The target was a helix-turn-helix conjugative transposon-like domain-containing protein from Brevibacillus.

Target sequence: MTLIELIKKAKQHDTDAMIKICEKFEPKIRKEIAKAPNHLKEDLRQEIAKNIIEAVYRYDMKSIPDLFEYINSNKKRLG

Starting nanobody, numbered sequentially along the chain: QVQLVESGGGLVQAGGSLRLSCTASGRISGIILMAWFRQAPGKEREFLATVIWIGGRTYYMDSVKGRFTISRDKGKNTVYLQMDSLKPEDTAVYYCTAIILSDRLTLYWGQGTQVTVSS

Every structure and binding outcome described here was computed, and nothing was measured.

The first mutant carried L105M in the binder's CDR3, where Leu105 lay against target Cys22 and Ala49. It ranked higher than the starting design and became the incumbent. Met105 kept only the Cys22 contact, while binder Arg57 gained a salt bridge to target Glu54 and binder Ser29 lost a backbone hydrogen bond to target Gln46. The flexible methionine may have let the nanobody settle differently.

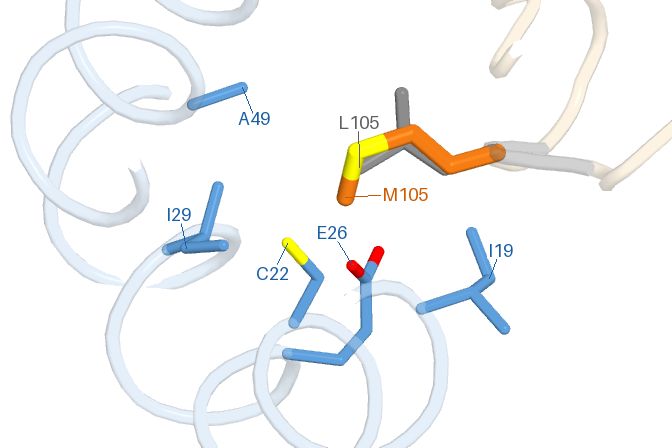
L105M near target Ile19, Cys22 and Ala49, with the old side chain gray, the new one orange and target residues blue. The close-ups each come from a single predicted structure, whose polar contacts are dashed; the discussion ignores those that don't recur across predictions.

R57N+I99L changed the CDR2 arginine paired with target Glu54, along with CDR3 Ile99, which touched target Met18 and Ile19. The mutant ranked far lower, and no reliable pose emerged. Losing the salt bridge may have mattered in this background, but the effects of the two swaps could not be separated.

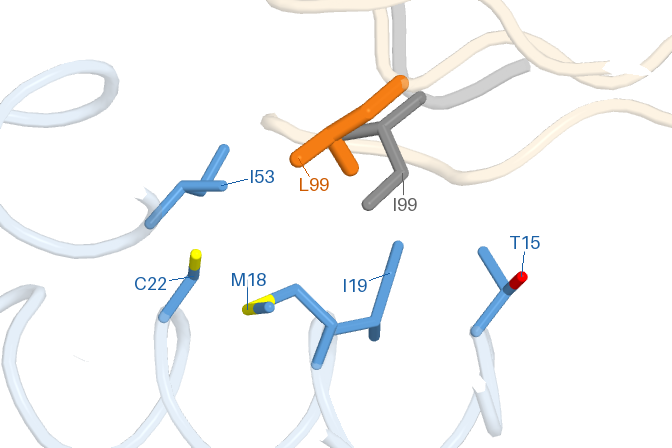
The I99L swap among target Thr15, Met18 and Ile19.

S102G+L107A shortened two CDR3 residues. Ser102 had no consistent partner, whereas Leu107 rested on target Thr15, Asp16 and Ile19. This pair ranked higher and was carried forward. Gly102 formed a backbone hydrogen bond to target Arg45, and Ala107 only grazed the leucine's former partners. Binder Phe37 reached target His13, binder Leu101 reached target Gln46, and binder Arg104 formed a salt bridge with target Glu23, although binder Ser29 lost its hydrogen bond to target Glu42. A more flexible, less bulky loop probably seated more closely.

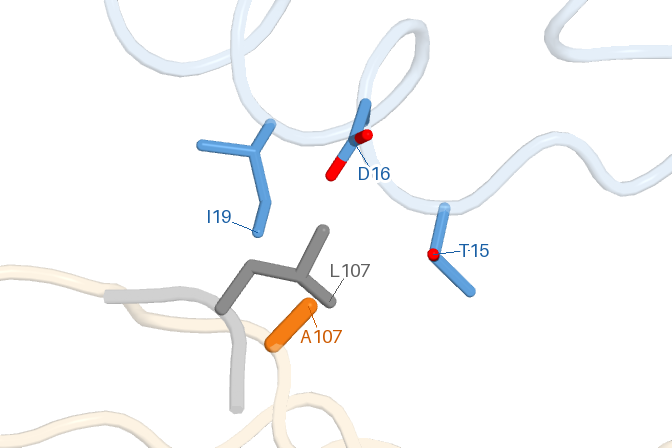
The L107A swap beside target Thr15, Asp16 and Ile19.

I99L was then tried alone, at a point when Ile99 touched target Thr15, Met18 and Ile19. It ranked about level with the incumbent and was not kept. Leucine met the same residues, suggesting that this largely hydrophobic patch accepted either isomer.

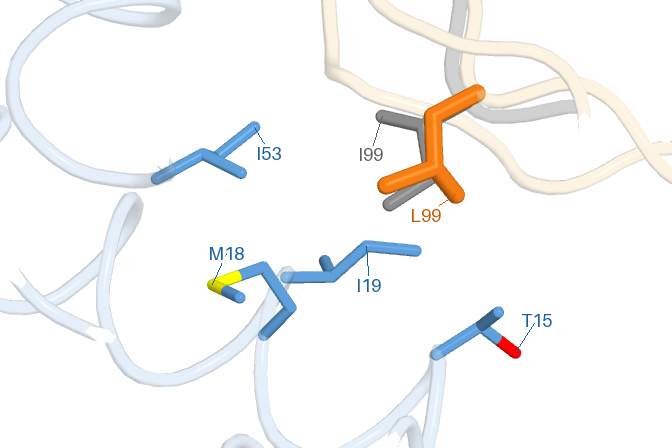
I99L with target Thr15, Met18, Ile19 and Ile53.

A107Y put an aromatic ring where CDR3 Ala107 had brushed target Thr15, Asp16 and Ile19. The result ranked lower. Tyr107 leaned on Thr15 and binder Ile52 gained contact with target Glu54, but the binder's framework residue Phe37 lost target His13. The large side chain may have propped that side of the nanobody away from the target.

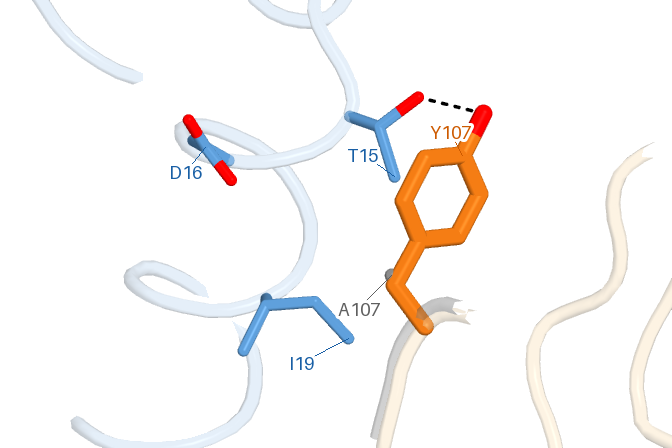
A107Y next to target Thr15, Asp16 and Ile19.

L33P+I99L altered CDR1 Leu33, which contacted target Ile53, and again Ile99, on target Thr15, Met18 and Ile19. Ranking higher, this mutant became the incumbent. Pro33 only skimmed Ile53, and Leu99 kept the existing partners. Binder Ile32, Thr50 and Ile52 gained contacts with target Lys50, Tyr57 and Glu54, respectively, while binder Ile32 and Ile54 left target Gln46. Since I99L alone had been neutral, the gain pointed to proline, by itself or together with Leu99. Its compact, rigid ring perhaps let CDR1 and CDR2 fit better along the target helix.

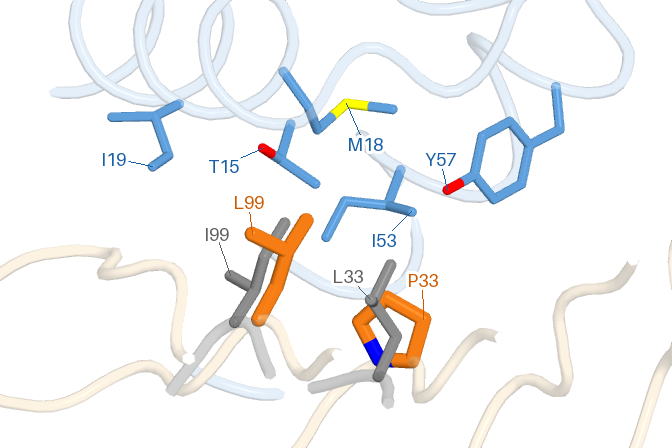
L33P+I99L with target Thr15, Met18, Ile19, Ile53 and Tyr57.

G30N+G102F replaced two glycines, one in CDR1 in faint contact with target Gln46 and one in CDR3 with a backbone hydrogen bond to target Arg45. It ranked lower than the incumbent. Asn30 hydrogen-bonded to target Glu42 and Gln46, and Phe102 kept the backbone bond, so the contacts did not explain the drop. One or both loops may have needed glycine's conformational freedom.

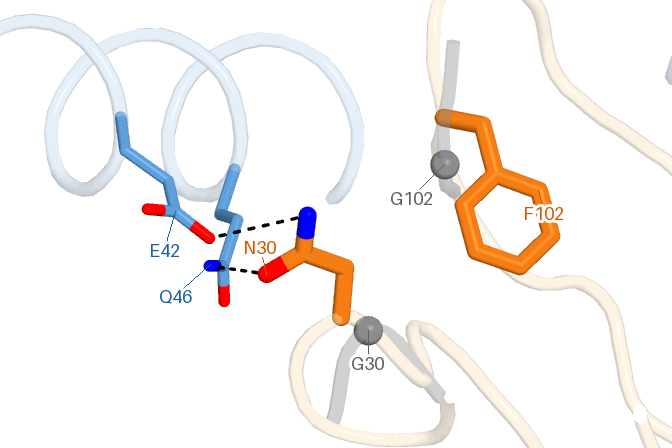
G30N+G102F shown with target Glu42 and Gln46.

R57N was next tested by itself, with CDR2 Arg57 now lying near the like-charged target Arg58. The ranking hardly moved, and arginine stayed. Asn57 and binder Tyr59 both hydrogen-bonded to target Glu54, yet trading an apparent repulsion for these bonds brought no clear benefit. Because Leu99 was already present, the earlier fall with R57N+I99L seemed to depend on the surrounding sequence.

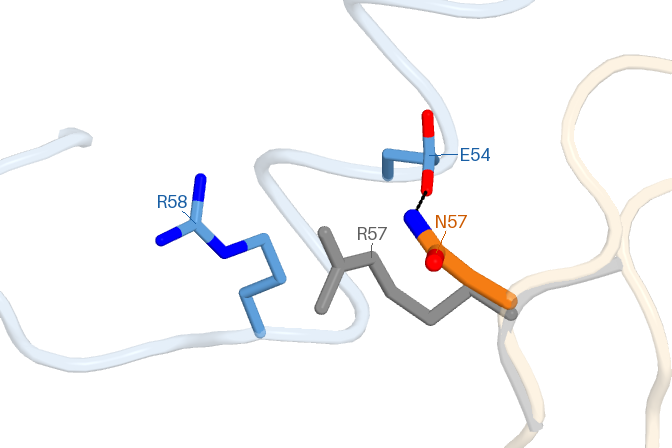
R57N beside target Glu54 and Arg58.

I32L+P33W changed neighbors in CDR1, where Ile32 sat against target Lys50 and Ile53 and Pro33 lightly touched Ile53. This mutant ranked far lower. Leu32 met target Ala49 and Ile53, and Trp33 spanned target Thr15 and Ile53. Binder Ile31 and Ile54 picked up target Gln46, but binder Phe37, Thr50 and Ile52 lost target His13, Tyr57 and Glu54, respectively. Tryptophan's bulk plausibly undid the fit gained with proline, though the leucine could also have contributed.

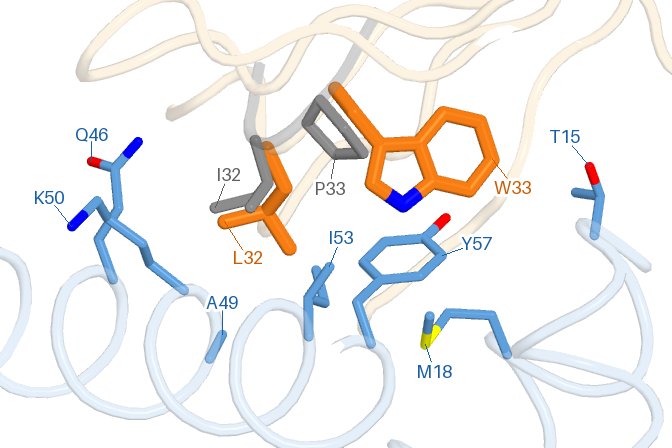
I32L+P33W among target Thr15, Ala49, Lys50 and Ile53.

In Y59W+L101G, the swaps fell on CDR2 Tyr59, which lay against target Tyr57 and Arg58, and CDR3 Leu101, which lay against target Arg45 and Gln46. The pair ranked far lower and could not be placed on the target with confidence. Crowding by the larger ring, loss of the leucine's packing, or both could have been responsible.

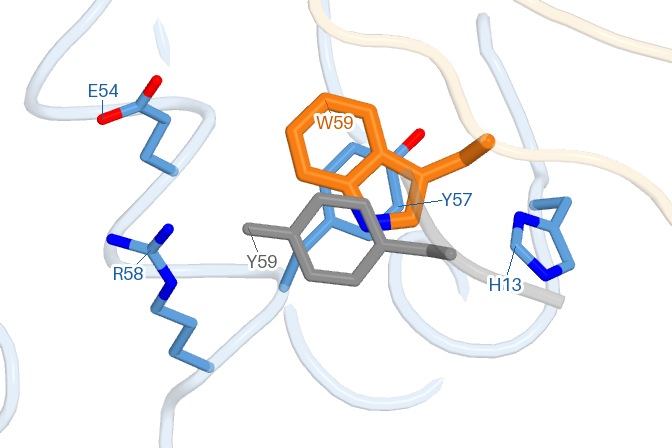
The Y59W swap near target His13, Glu54, Tyr57 and Arg58.

I28T made a CDR1 residue more polar at a position with no lasting target contact. Its rank was essentially unchanged, so the incumbent stood. Thr28 found no partner either, as expected for a position outside the interface.

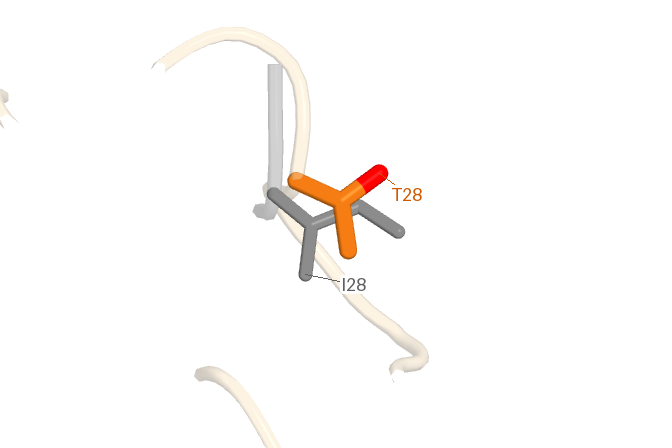
I28T, with no target residue close enough to be drawn.

Y59F+A107I removed the hydroxyl from Tyr59, beside target Tyr57 and Arg58, and enlarged Ala107, which just reached target Thr15 and Ile19. Together they ranked far lower, leaving no trustworthy pose to inspect. A penalty for bulk at binder position 107 would agree with A107Y, but a role for the missing hydroxyl could not be excluded.

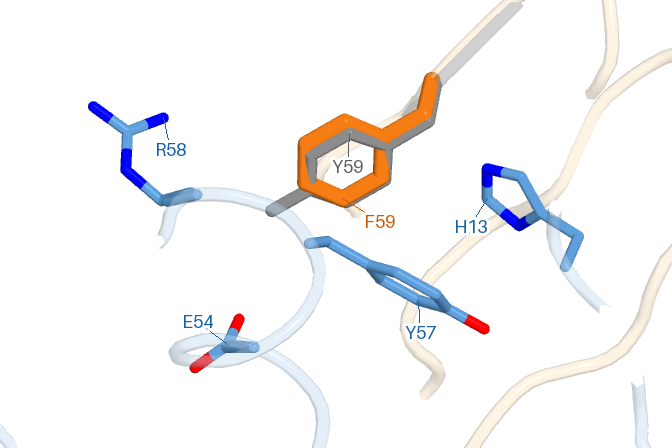
Y59F, laid onto the earlier design's pose, with target Glu54, Tyr57 and Arg58.

I28T+I54S combined the swap at the noncontacting Ile28 with one at CDR2 Ile54, which grazed target Lys50. The mutant ranked alongside the incumbent and was set aside. Thr28 remained free, Ser54 still grazed Lys50, and binder Leu101 gained a backbone hydrogen bond to target Gln46. Neither isoleucine appeared to contribute much to predicted binding.

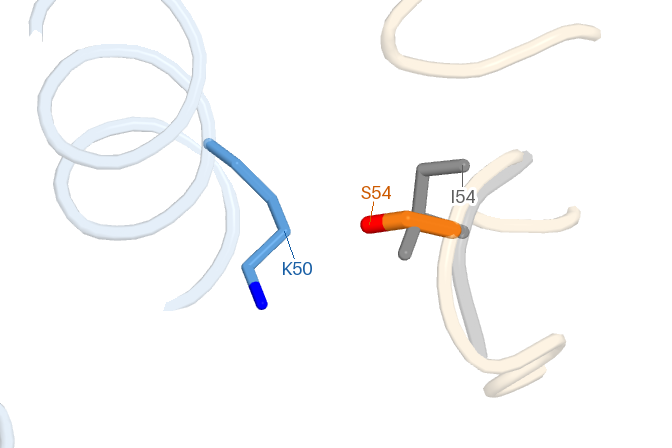
The I54S swap beside target Lys50.

L101F exchanged the CDR3 leucine resting on target Arg45 and Gln46 for an aromatic residue. It ranked lower. Phe101 contacted target Arg45 and Ala49 and made a backbone hydrogen bond to Gln46, but no longer packed against that glutamine. The flat ring probably matched this stretch of helix less well than leucine did.

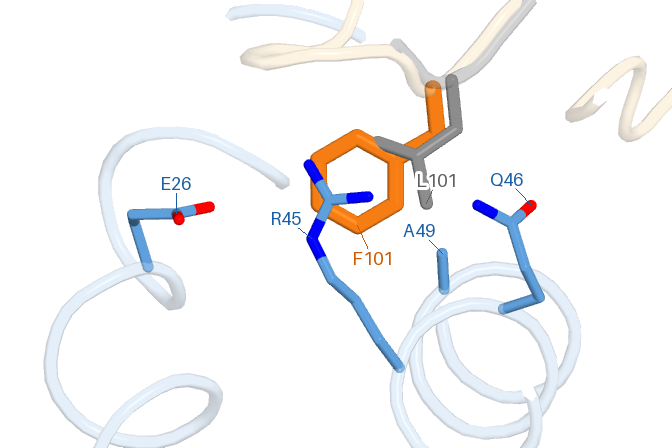
L101F with target Glu26, Arg45, Gln46 and Ala49.

I54S+I100V trimmed Ile54, in marginal contact with target Lys50, and CDR3 Ile100, which had no stable partner. No real change in rank followed, and neither swap was kept. Ser54 stayed marginal and Val100 unengaged, suggesting that both were peripheral. The backbone bond between binder Leu101 and target Gln46 appeared again without evident benefit.

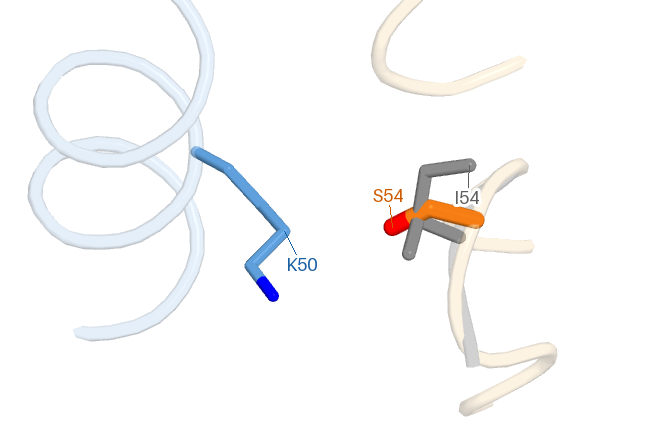
I54S shown with target Lys50.

R57T+T97S removed the binder's positive charge near target Arg58 and shortened Thr97, which brushed target Thr15 from the base of CDR3. This mutant ranked about the same, leaving the incumbent in place. Thr57 lightly touched target Glu54 and Arg58, Ser97 had no steady partner, and binder Leu101 again bonded to target Gln46. As with R57N, the nearby like charges seemed to have cost little.

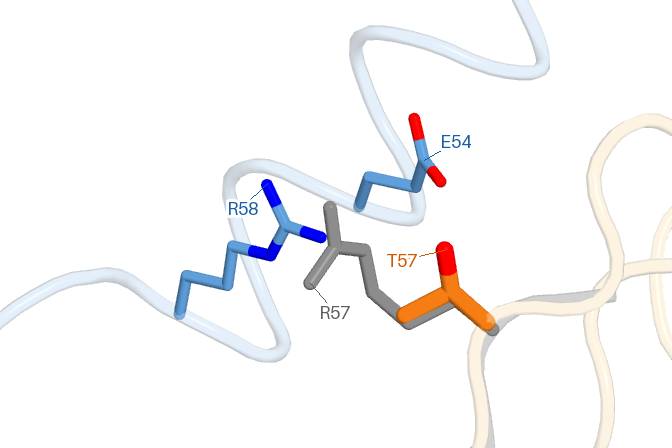
The R57T swap near target Glu54 and Arg58.

D103Y+T106Q altered two CDR3 residues: Asp103, with a backbone hydrogen bond to target Arg45, and Thr106, at the edge of target Ile19. The ranking held roughly steady, and the pair was not adopted. Tyr103 and Gln106 reproduced those contacts, probably because neither a backbone bond nor a glancing touch depended much on the side chain.

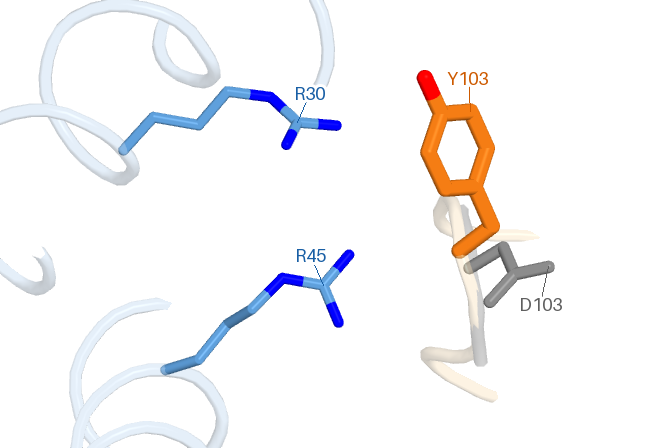
The D103Y swap with target Arg30 and Arg45.

A107L restored the starting leucine in place of the alanine that skimmed target Thr15 and Ile19. The reversion ranked far lower. Leu107 pressed on Thr15, while binder Phe37 lost target His13 and binder Leu99 lost target Met18. This single swap, which broke the same framework contact as A107Y, gave the clearest sign that a large residue here acted as a wedge.

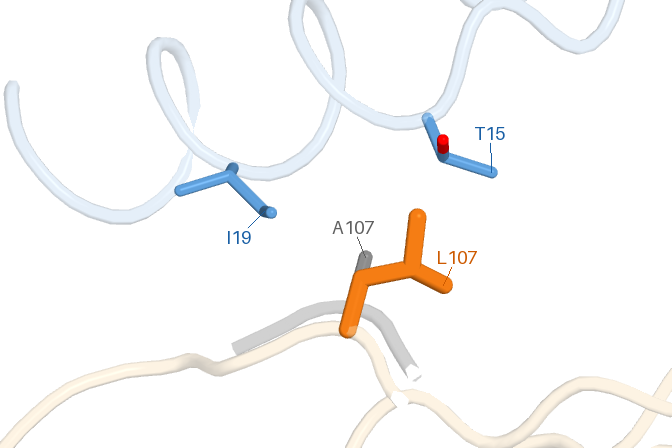
A107L beside target Thr15 and Ile19.

T50R introduced a long, charged side chain where CDR2 Thr50 touched target Tyr57. It ranked about even with the incumbent and was not retained. Arg50 kept that contact and hydrogen-bonded to target His13 and Tyr57, and binder Leu101 gained its backbone bond to target Gln46. However, binder Tyr59 lost its contact with Tyr57, which may have offset the gains.

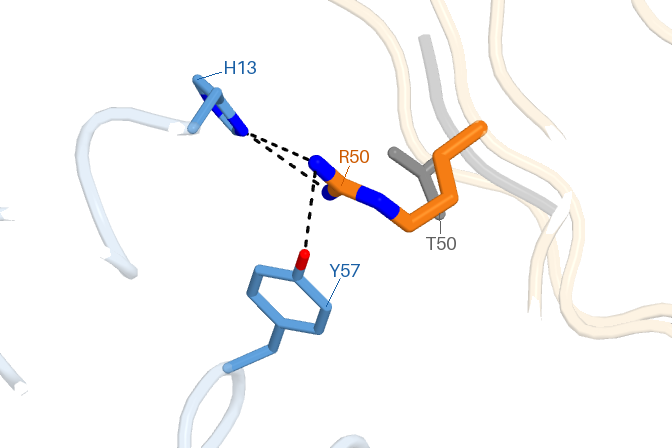
T50R next to target His13 and Tyr57.

The best design overall carried L33P+I99L+S102G+L105M+L107A. It ranked far higher than the starting nanobody, and its interface was predicted with moderate confidence.

Final sequence: QVQLVESGGGLVQAGGSLRLSCTASGRISGIIPMAWFRQAPGKEREFLATVIWIGGRTYYMDSVKGRFTISRDKGKNTVYLQMDSLKPEDTAVYYCTALILGDRMTAYWGQGTQVTVSS

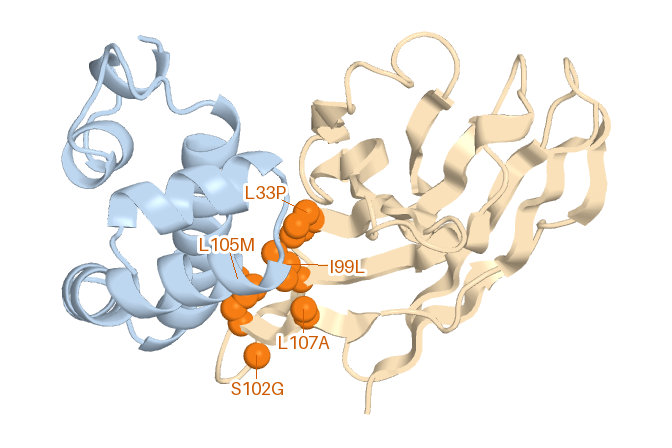
The whole final complex, with the target pale blue, the binder pale orange and the side chains that differ from the start as orange spheres.

For this target, the predictions favored a CDR3 with medium-sized hydrophobic side chains: leucine or isoleucine at 99 against target Thr15, Met18 and Ile19, leucine at 101 against target Arg45 and Gln46, and methionine at 105 against target Ile19 and Cys22. Binder Gly102 and Asp103 held Arg45 through backbone hydrogen bonds. Binder Ile32, Thr50, Ile52 and Tyr59 covered the target helix from Lys50 to Arg58, while the framework rings Phe37 and Phe47 met target His13. Of these, Ile52 and the two phenylalanines were never varied.

The predictions also favored compact residues at two lightly touching binder positions, proline at 33 and alanine at 107, apparently because they let the surrounding surfaces close. They disfavored bulk at 107 and phenylalanine at 101. Paired swaps argued less directly against tryptophan at 33, replacing Tyr59, removing the side chain at 101, and replacing both Gly30 and Gly102. The swaps tried on the best design at 28, 50, 54, 57, 97, 100, 103 and 106 made little difference, even when they added hydrogen bonds, so predicted binding seemed to depend more on a close, uncrowded fit than on extra polar contacts.